The target is a ubiquinol-cytochrome c chaperone domain-containing protein from Sphingomonadales, possibly a single domain of it.

Target: MSFFSKIFSRDNPNAKMQPLYDAIVSEGRQLGWYEEAQVPDSLDGRFDMIAAIFSLVLIRLEKDEERGQEIAWLTEIFIQDMDGQLRQIGIGDMIVGKHVGRIIGALGGRVGAYRDALQQDADLREAIVRNIFRGEKPDDAALDILASRLSAYHAALQDRETDAIVAGQLPDSGRAA

Starting binder: DKEEKLEEIEKLKEELKAKLKEKAEKDGDIGDEEVEGFLYFVEVFFKRLKSQARTGDPDVTVNARELEKFFLNN

Folding the sequences together gives this model.
Amino acid sequence: MSFFSKIFSRDNPNAKMQPLYDAIVSEGRQLGWYEEAQVPDSLDGRFDMIAAIFSLVLIRLEKDEERGQEIAWLTEIFIQDMDGQLRQIGIGDMIVGKHVGRIIGALGGRVGAYRDALQQDADLREAIVRNIFRGEKPDDAALDILASRLSAYHAALQDRETDAIVAGQLPDSGRAA
Amino acid sequence: DKEEKLEEIEKLKEELKAKLKEKAEKDGDIGDEEVEGFLYFVEVFFKRLKSQARTGDPDVTVNARELEKFFLNN
């Protein structure tokens, strides 16, 4: 049984955040990221794009201090999903928690990196190379496309009402920005 | 005593943050960015624990211990 579902599971309906979680995953799977921005169409690249969209959504929800419960619920669903995927590929009960913990640390690091780049003076292109291209810098055109689309997606999230986002109504993949 | 519970939760949170920083220093594989990532989610979940304590949730202490175990991967 999942550790976090036990802590918050006193009839706790984290299922209310499932539509938003599904929308984040669906957005991270949009073909434009891979075909036009040249994100690697691999297990790692797919995870990195989903983590990026997830990070942008968390950054948006942080601005409303009353949404801490929704952020925690959304994170629980992410943990449950990662736990399940790791078990499906044979990671045993004794070590799955360590693997999920490492994934959570990495996700939180990405949230911080994207926040610094999108809301502060940090370099978004450097954050993208590190977290989506895993240190293997793509050509400048691909990097420009991805940076522009993530910036546009961030701005679109800022313009959308919090209740709509919580319900799973995310902007389109940034191509129409 | 709700006030005592809130102080206990805050103390547990700060102890957990200190342990995570210490573990990261000893484990050379964990970079500064990843450590800050753990600390981010510690704040998220402990803020929720404090909310539960304010409403008198009887499971708050058990929940705090299970969060500690998860983050420290005991």

All structures and binding outcomes here are computed by a model rather than measured.

Problem: The starting binder is the working design. In its third helix, L67 rests against target F4, while Q52 in the second helix meets target F8. What do Q52M and L67W do together?

Solution: The pair is predicted to be tolerated, ranking about level, and is not kept. M52 has no lasting contact, whereas W67 reaches target F3, I7, E76 and I79. The larger ring's gains may offset the loss at position 52.

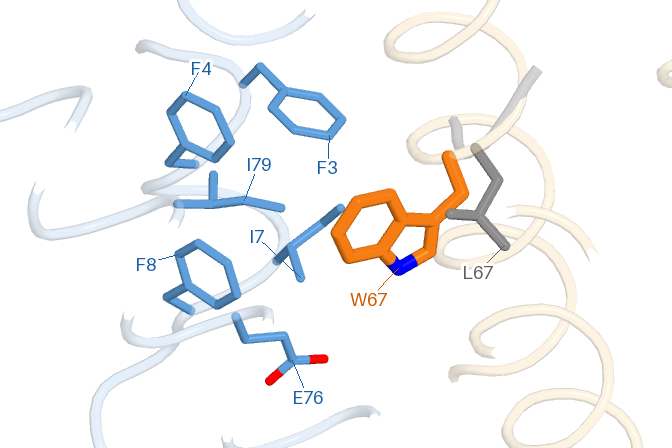
L67W near target F3, F4, I7, F8, E76 and I79, with the old side chain gray, the new one orange and target residues blue. Here and below, any dashes link polar atoms that lie close in one sampled model; the description keeps to bonds found in a majority of the models.

Problem: Binder F38 lies over target G101 and G105. Binder Y40 hydrogen-bonds to target E62 and packs against it and V111. How does a variant with F38G and Y40H fare?

Solution: It ranks far lower and is discarded. The model cannot place the binder with confidence. Glycine can destabilize a helix and histidine lacks tyrosine's reach, so either mutation could be responsible.

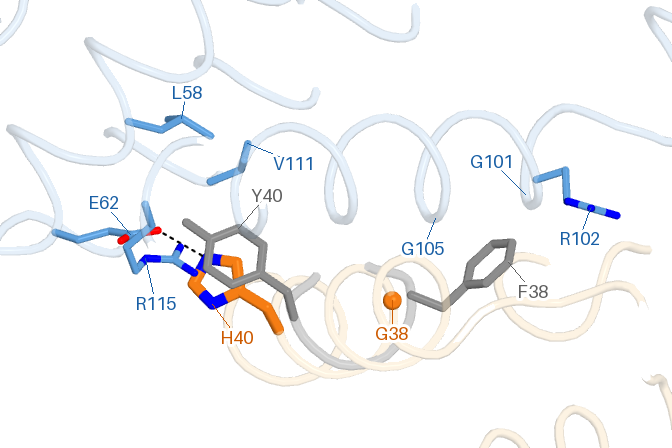
F38G and Y40H with target L58, E62, G101, R102, G105, V111 and R115.

Problem: Binder E33 touches target G109 and forms a salt bridge with R130. Binder N73 lies against target K98 and hydrogen-bonds to its backbone. What follows from E33D and N73L?

Solution: The pair is expected to hurt, so the working design stands. The shorter D33 keeps the salt bridge but leaves target G109. L73, whose side chain cannot hydrogen-bond, shifts to target G97. Either loss may matter.

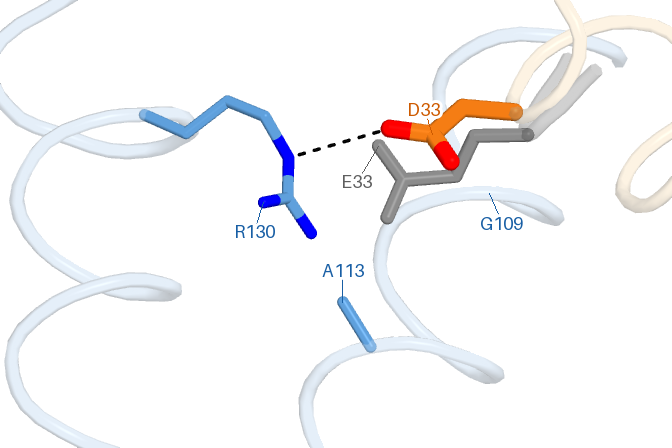
E33D beside target G109, A113 and R130.

Problem: Binder R48, in the second helix, packs against target F8 and Q69 and pairs its charge with E76. What happens with R48I?

Solution: The modelled interface deteriorates sharply, and the mutation is dropped. I48 touches target F8, G68 and Q69 but cannot form the salt bridge, and binder F45 also loses target E76. Leaving that acidic residue without its positive partner is a likely cost.

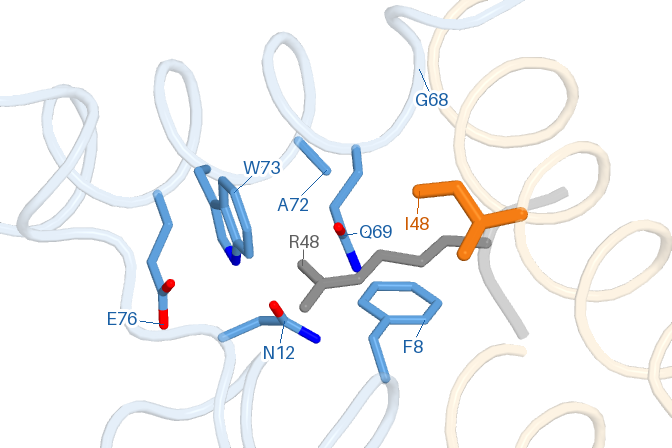
R48I among target F8, N12, G68, Q69, A72, W73 and E76.

Problem: Binder Y40 contacts target E62 and V111, and binder E66 sits against target F3 and I7. What is the effect of Y40L with E66Q?

Solution: This variant is predicted to be severely damaging and is set aside. No reliable binding pose emerges. Leucine is hydrophobic but has no hydroxyl to offer target E62, which may explain the result, though E66Q could contribute.

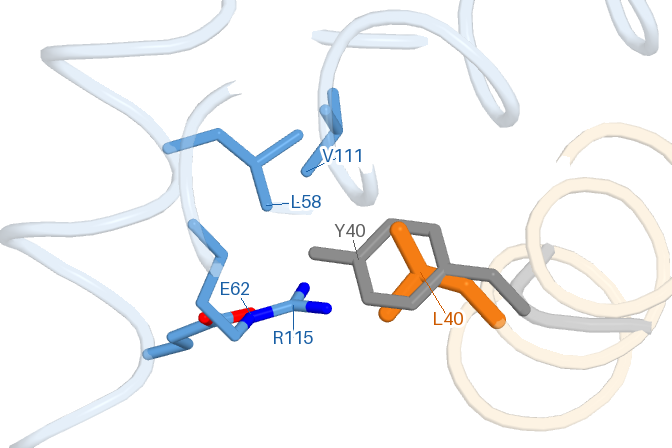
Y40L with target L58, E62, V111 and R115.

Problem: Binder L67 meets target F4, while nearby binder K69 has no regular partner on the target. Where do L67A and K69R rank?

Solution: They rank far below the working design and are not retained. A67 only grazes target F3, and R69 finds no stable contact. Alanine probably leaves too little bulk against the target's hydrophobic N-terminal stretch, although the two mutations are not tested separately.

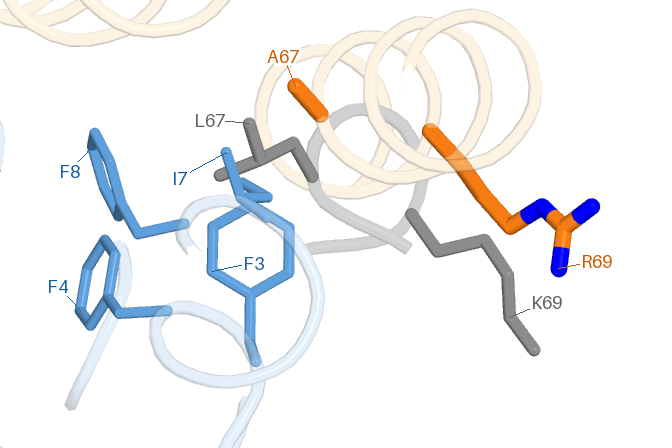
L67A and K69R, shown with target F3, F4, I7 and F8.

Problem: Binder Y40 bonds to target E62 and leans on V111. What does Y40E do alone?

Solution: It is expected to hurt greatly and is rejected. Again the binder's placement is uncertain, and this time position 40 alone is responsible. Glutamate may be repelled by target E62. More generally, histidine, leucine and glutamate all lack the tyrosine combination of a large ring and a distant hydroxyl, which this site seems to need.

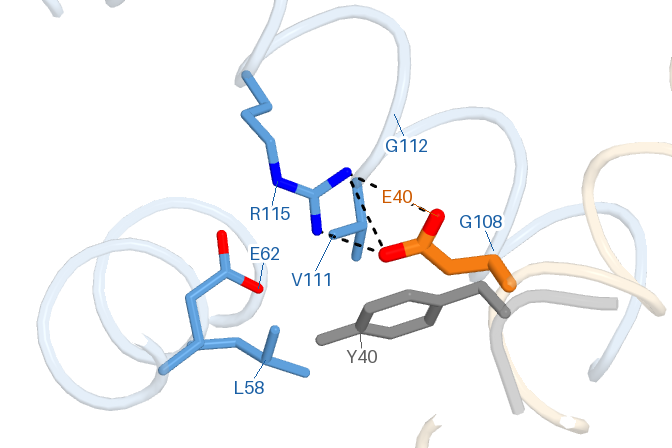
Y40E near target L58, E62, G108, V111, G112 and R115.

Problem: Binder E33 and R48 form salt bridges with target R130 and E76, respectively. How does the interface respond when E33Q and R48L remove both charges?

Solution: The modelled interface deteriorates, and neither mutation is carried forward. Q33 still touches target G109 and now hydrogen-bonds to R130 and N131. L48 meets target F8, G68 and Q69, while binder V44 loses target A72 and binder F45 loses T75 and E76. The resemblance to R48I points toward the missing positive charge, without excluding a role for E33Q.

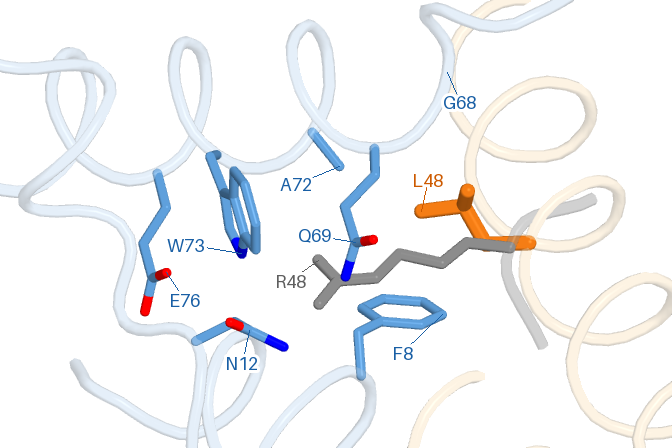
R48L among target F8, N12, G68, Q69, A72, W73 and E76.

Problem: Binder R48 spans target F8, Q69 and E76. What comes of R48K?

Solution: The mutation is predicted to be advantageous, and this variant becomes the working design. K48 preserves the salt bridge with target E76 and packs on A72. Binder K47 gains target G68, and binder D29 gains a backbone hydrogen bond with target R102, though binder N73 stops packing on target K98. Lysine supplies the charge that isoleucine and leucine lack, and its slimmer tip may fit better than arginine's.

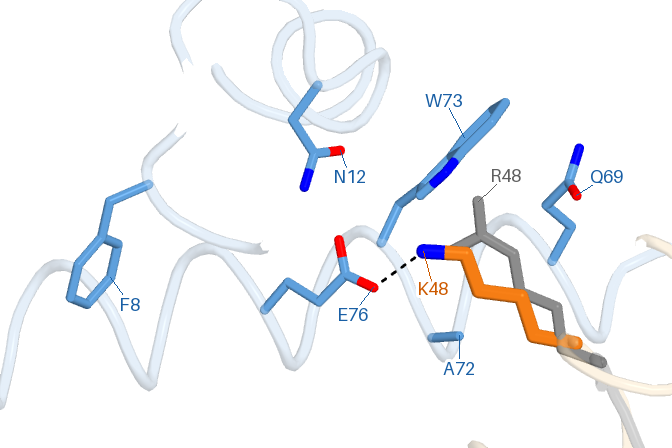
R48K with target F8, N12, Q69, A72, W73 and E76.

Problem: Binder S51 only brushes target Q69, and binder F71 has a similarly faint contact with target I104. What do S51Q and F71M bring?

Solution: The variant ranks much lower and is abandoned. Q51 still hardly reaches target Q69, and M71 has no persistent contact. Elsewhere, binder E34 loses its salt bridge with target R102, and binder F45 loses target E76 while gaining F4 and F8. The mutated residues' own contacts do not explain so large a drop.

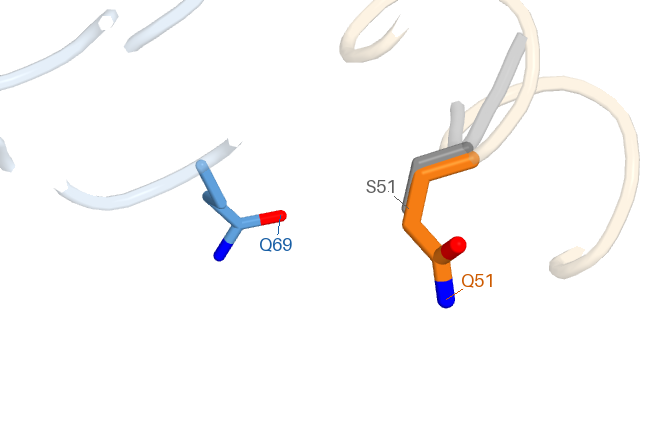
S51Q beside target Q69.

Problem: Binder F38 covers target G101 and G105, and binder S51 is just within reach of target Q69. How do F38T and S51I perform together?

Solution: The modelled interface improves, and both join R48K in the working design. T38 scarcely touches target G105, but I51 packs against target Q69. Binder E34, K48 and N63 gain packing on target R102, W73 and K6, respectively, while binder D29 and K47 lose contacts. Isoleucine may provide a better packing surface than serine or glutamine, but neither mutation can be credited alone. The ring at position 38 appears dispensable in this combination.

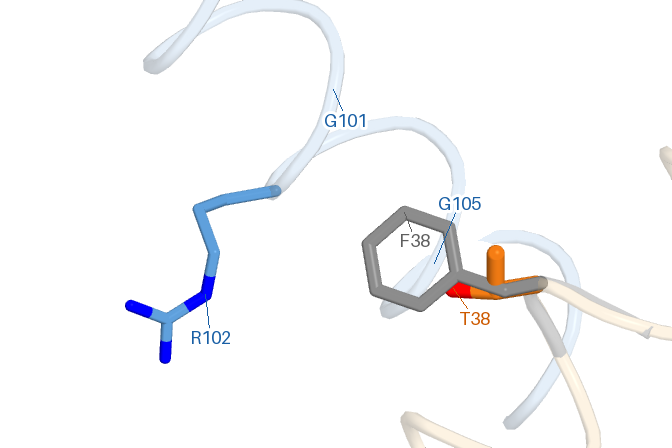
F38T with target G101, R102 and G105.

Problem: In the working design, binder N63 in the third helix packs on target K6 and hydrogen-bonds to it. What does the longer amide of N63Q change?

Solution: The ranking hardly moves, so N63 stays. Q63 makes only glancing contact with target K6, while binder K47 picks up target G68 and a hydrogen bond to the backbone of E65. These may compensate, or the bond to target K6 may count for little.

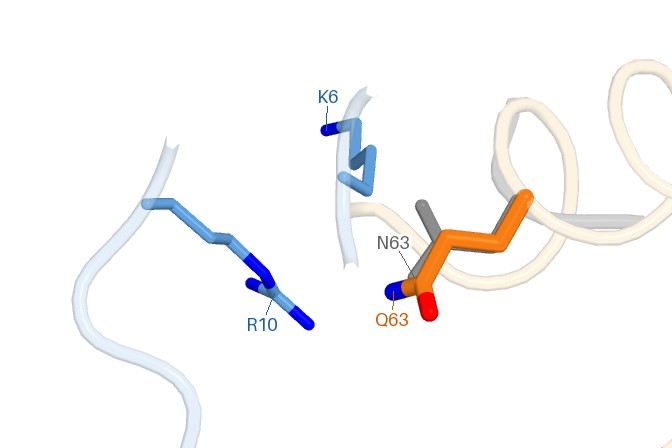
N63Q near target K6 and R10.

Problem: Binder F41, in the second helix, nestles among target L58, T75, I104, L107 and G108. What is the outcome of F41M?

Solution: It is expected to hurt, and phenylalanine is retained. M41 loses target L58 while keeping the rest. Binder F45 also loses target F3 and A72, and binder D59 loses its salt bridge with target K6. Despite some new contacts elsewhere, flexible methionine probably fills this hydrophobic pocket less well than a rigid ring.

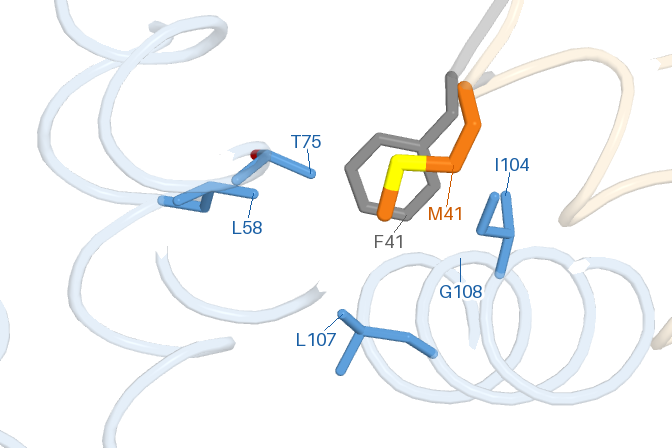
F41M among target L58, T75, I104, L107 and G108.

Problem: Binder E4, in the first helix, has no consistent target contact, whereas binder F41 occupies the pocket lined by target L58 and I104. What if E4A accompanies F41M?

Solution: This variant also ranks lower than the working design and is not adopted. A4 makes no lasting contact, and M41 again misses target L58. Since F41M alone gives a similar result, it probably accounts for the decline.

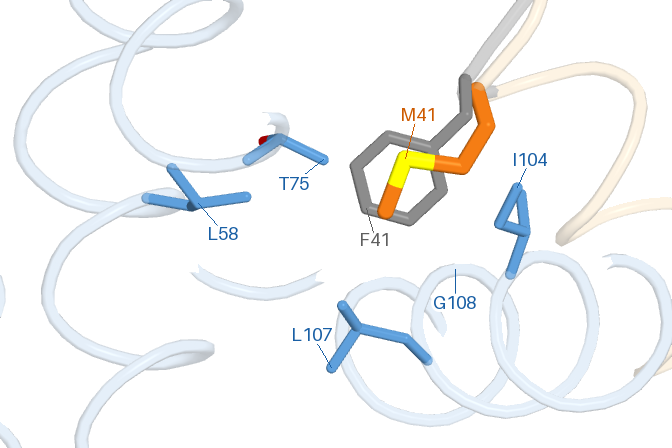
F41M, in the variant that also carries E4A, with target L58, T75, I104, L107 and G108.

Problem: Binder N74, the chain's C-terminal residue, lies against target K98 and G101. What does N74T do?

Solution: It is predicted to be tolerated but brings no clear gain, and the working design is unchanged. T74 has no sustained contact with the target, suggesting that packing by this loose end contributes little.

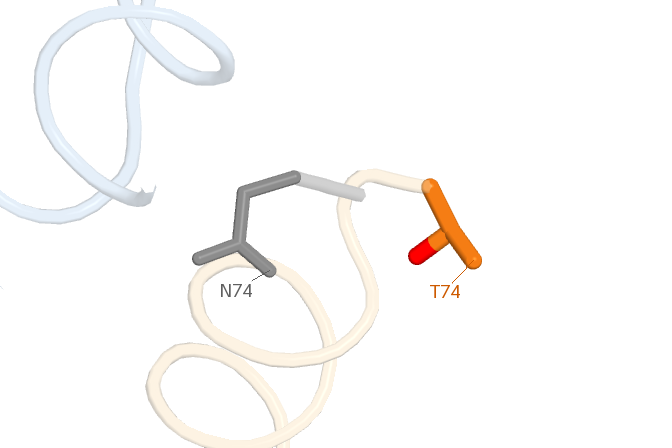
N74T, with the old binder laid onto the new pose and no target residue close enough to draw.

Problem: Binder K2 and E4 sit at the start of the first helix, neither in regular contact with the target. How do K2L and E4A compare?

Solution: They rank about even with the working design and are left out. L2 and A4 also stay clear of the target, which probably explains the indifference, although binder K47 regains target G68.

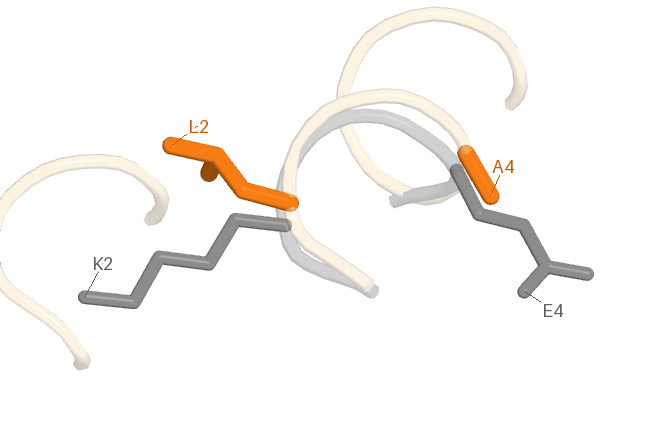
K2L and E4A, with no target residue near enough to be shown.

The best design overall carries F38T, R48K and S51I. It ranks higher than the starting binder, and its interface is predicted with confidence.

Final binder: DKEEKLEEIEKLKEELKAKLKEKAEKDGDIGDEEVEGTLYFVEVFFKKLKIQARTGDPDVTVNARELEKFFLNN

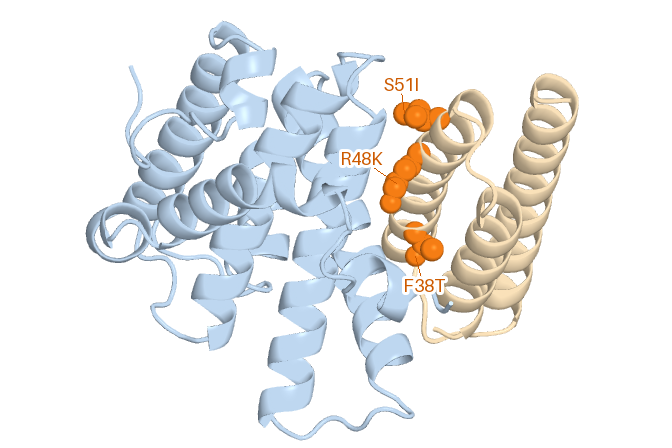
The whole final complex, with the target pale blue, the binder pale orange and side chains that differ from the start as orange spheres.

For this target, the predictions favor an interface centered on the binder's second helix. They call for tyrosine at binder position 40, bonding to target E62 and packing on V111, and phenylalanine at 41, filling the pocket of target L58, T75, I104, L107 and G108. Position 48 needs a positive charge facing target E76, with lysine preferred to arginine. Threonine at 38 and isoleucine at 51 are favored as a pair.

The preferred design also keeps binder E33 and E34 opposite target R130 and R102, and binder V44 against target I71 and A72. Hydrophobic binder F45, L67 and F70 gather around target F3. Of these supporting residues, only E33 and L67 are varied, always alongside another mutation, so their individual importance is less certain.

The predictions argue against replacing binder Y40, putting methionine at 41 or using an uncharged aliphatic residue at 48. More tentatively, they disfavor shrinking L67 to alanine, or combining S51Q with F71M. The mutations tried at the binder's two ends are expected to make little difference.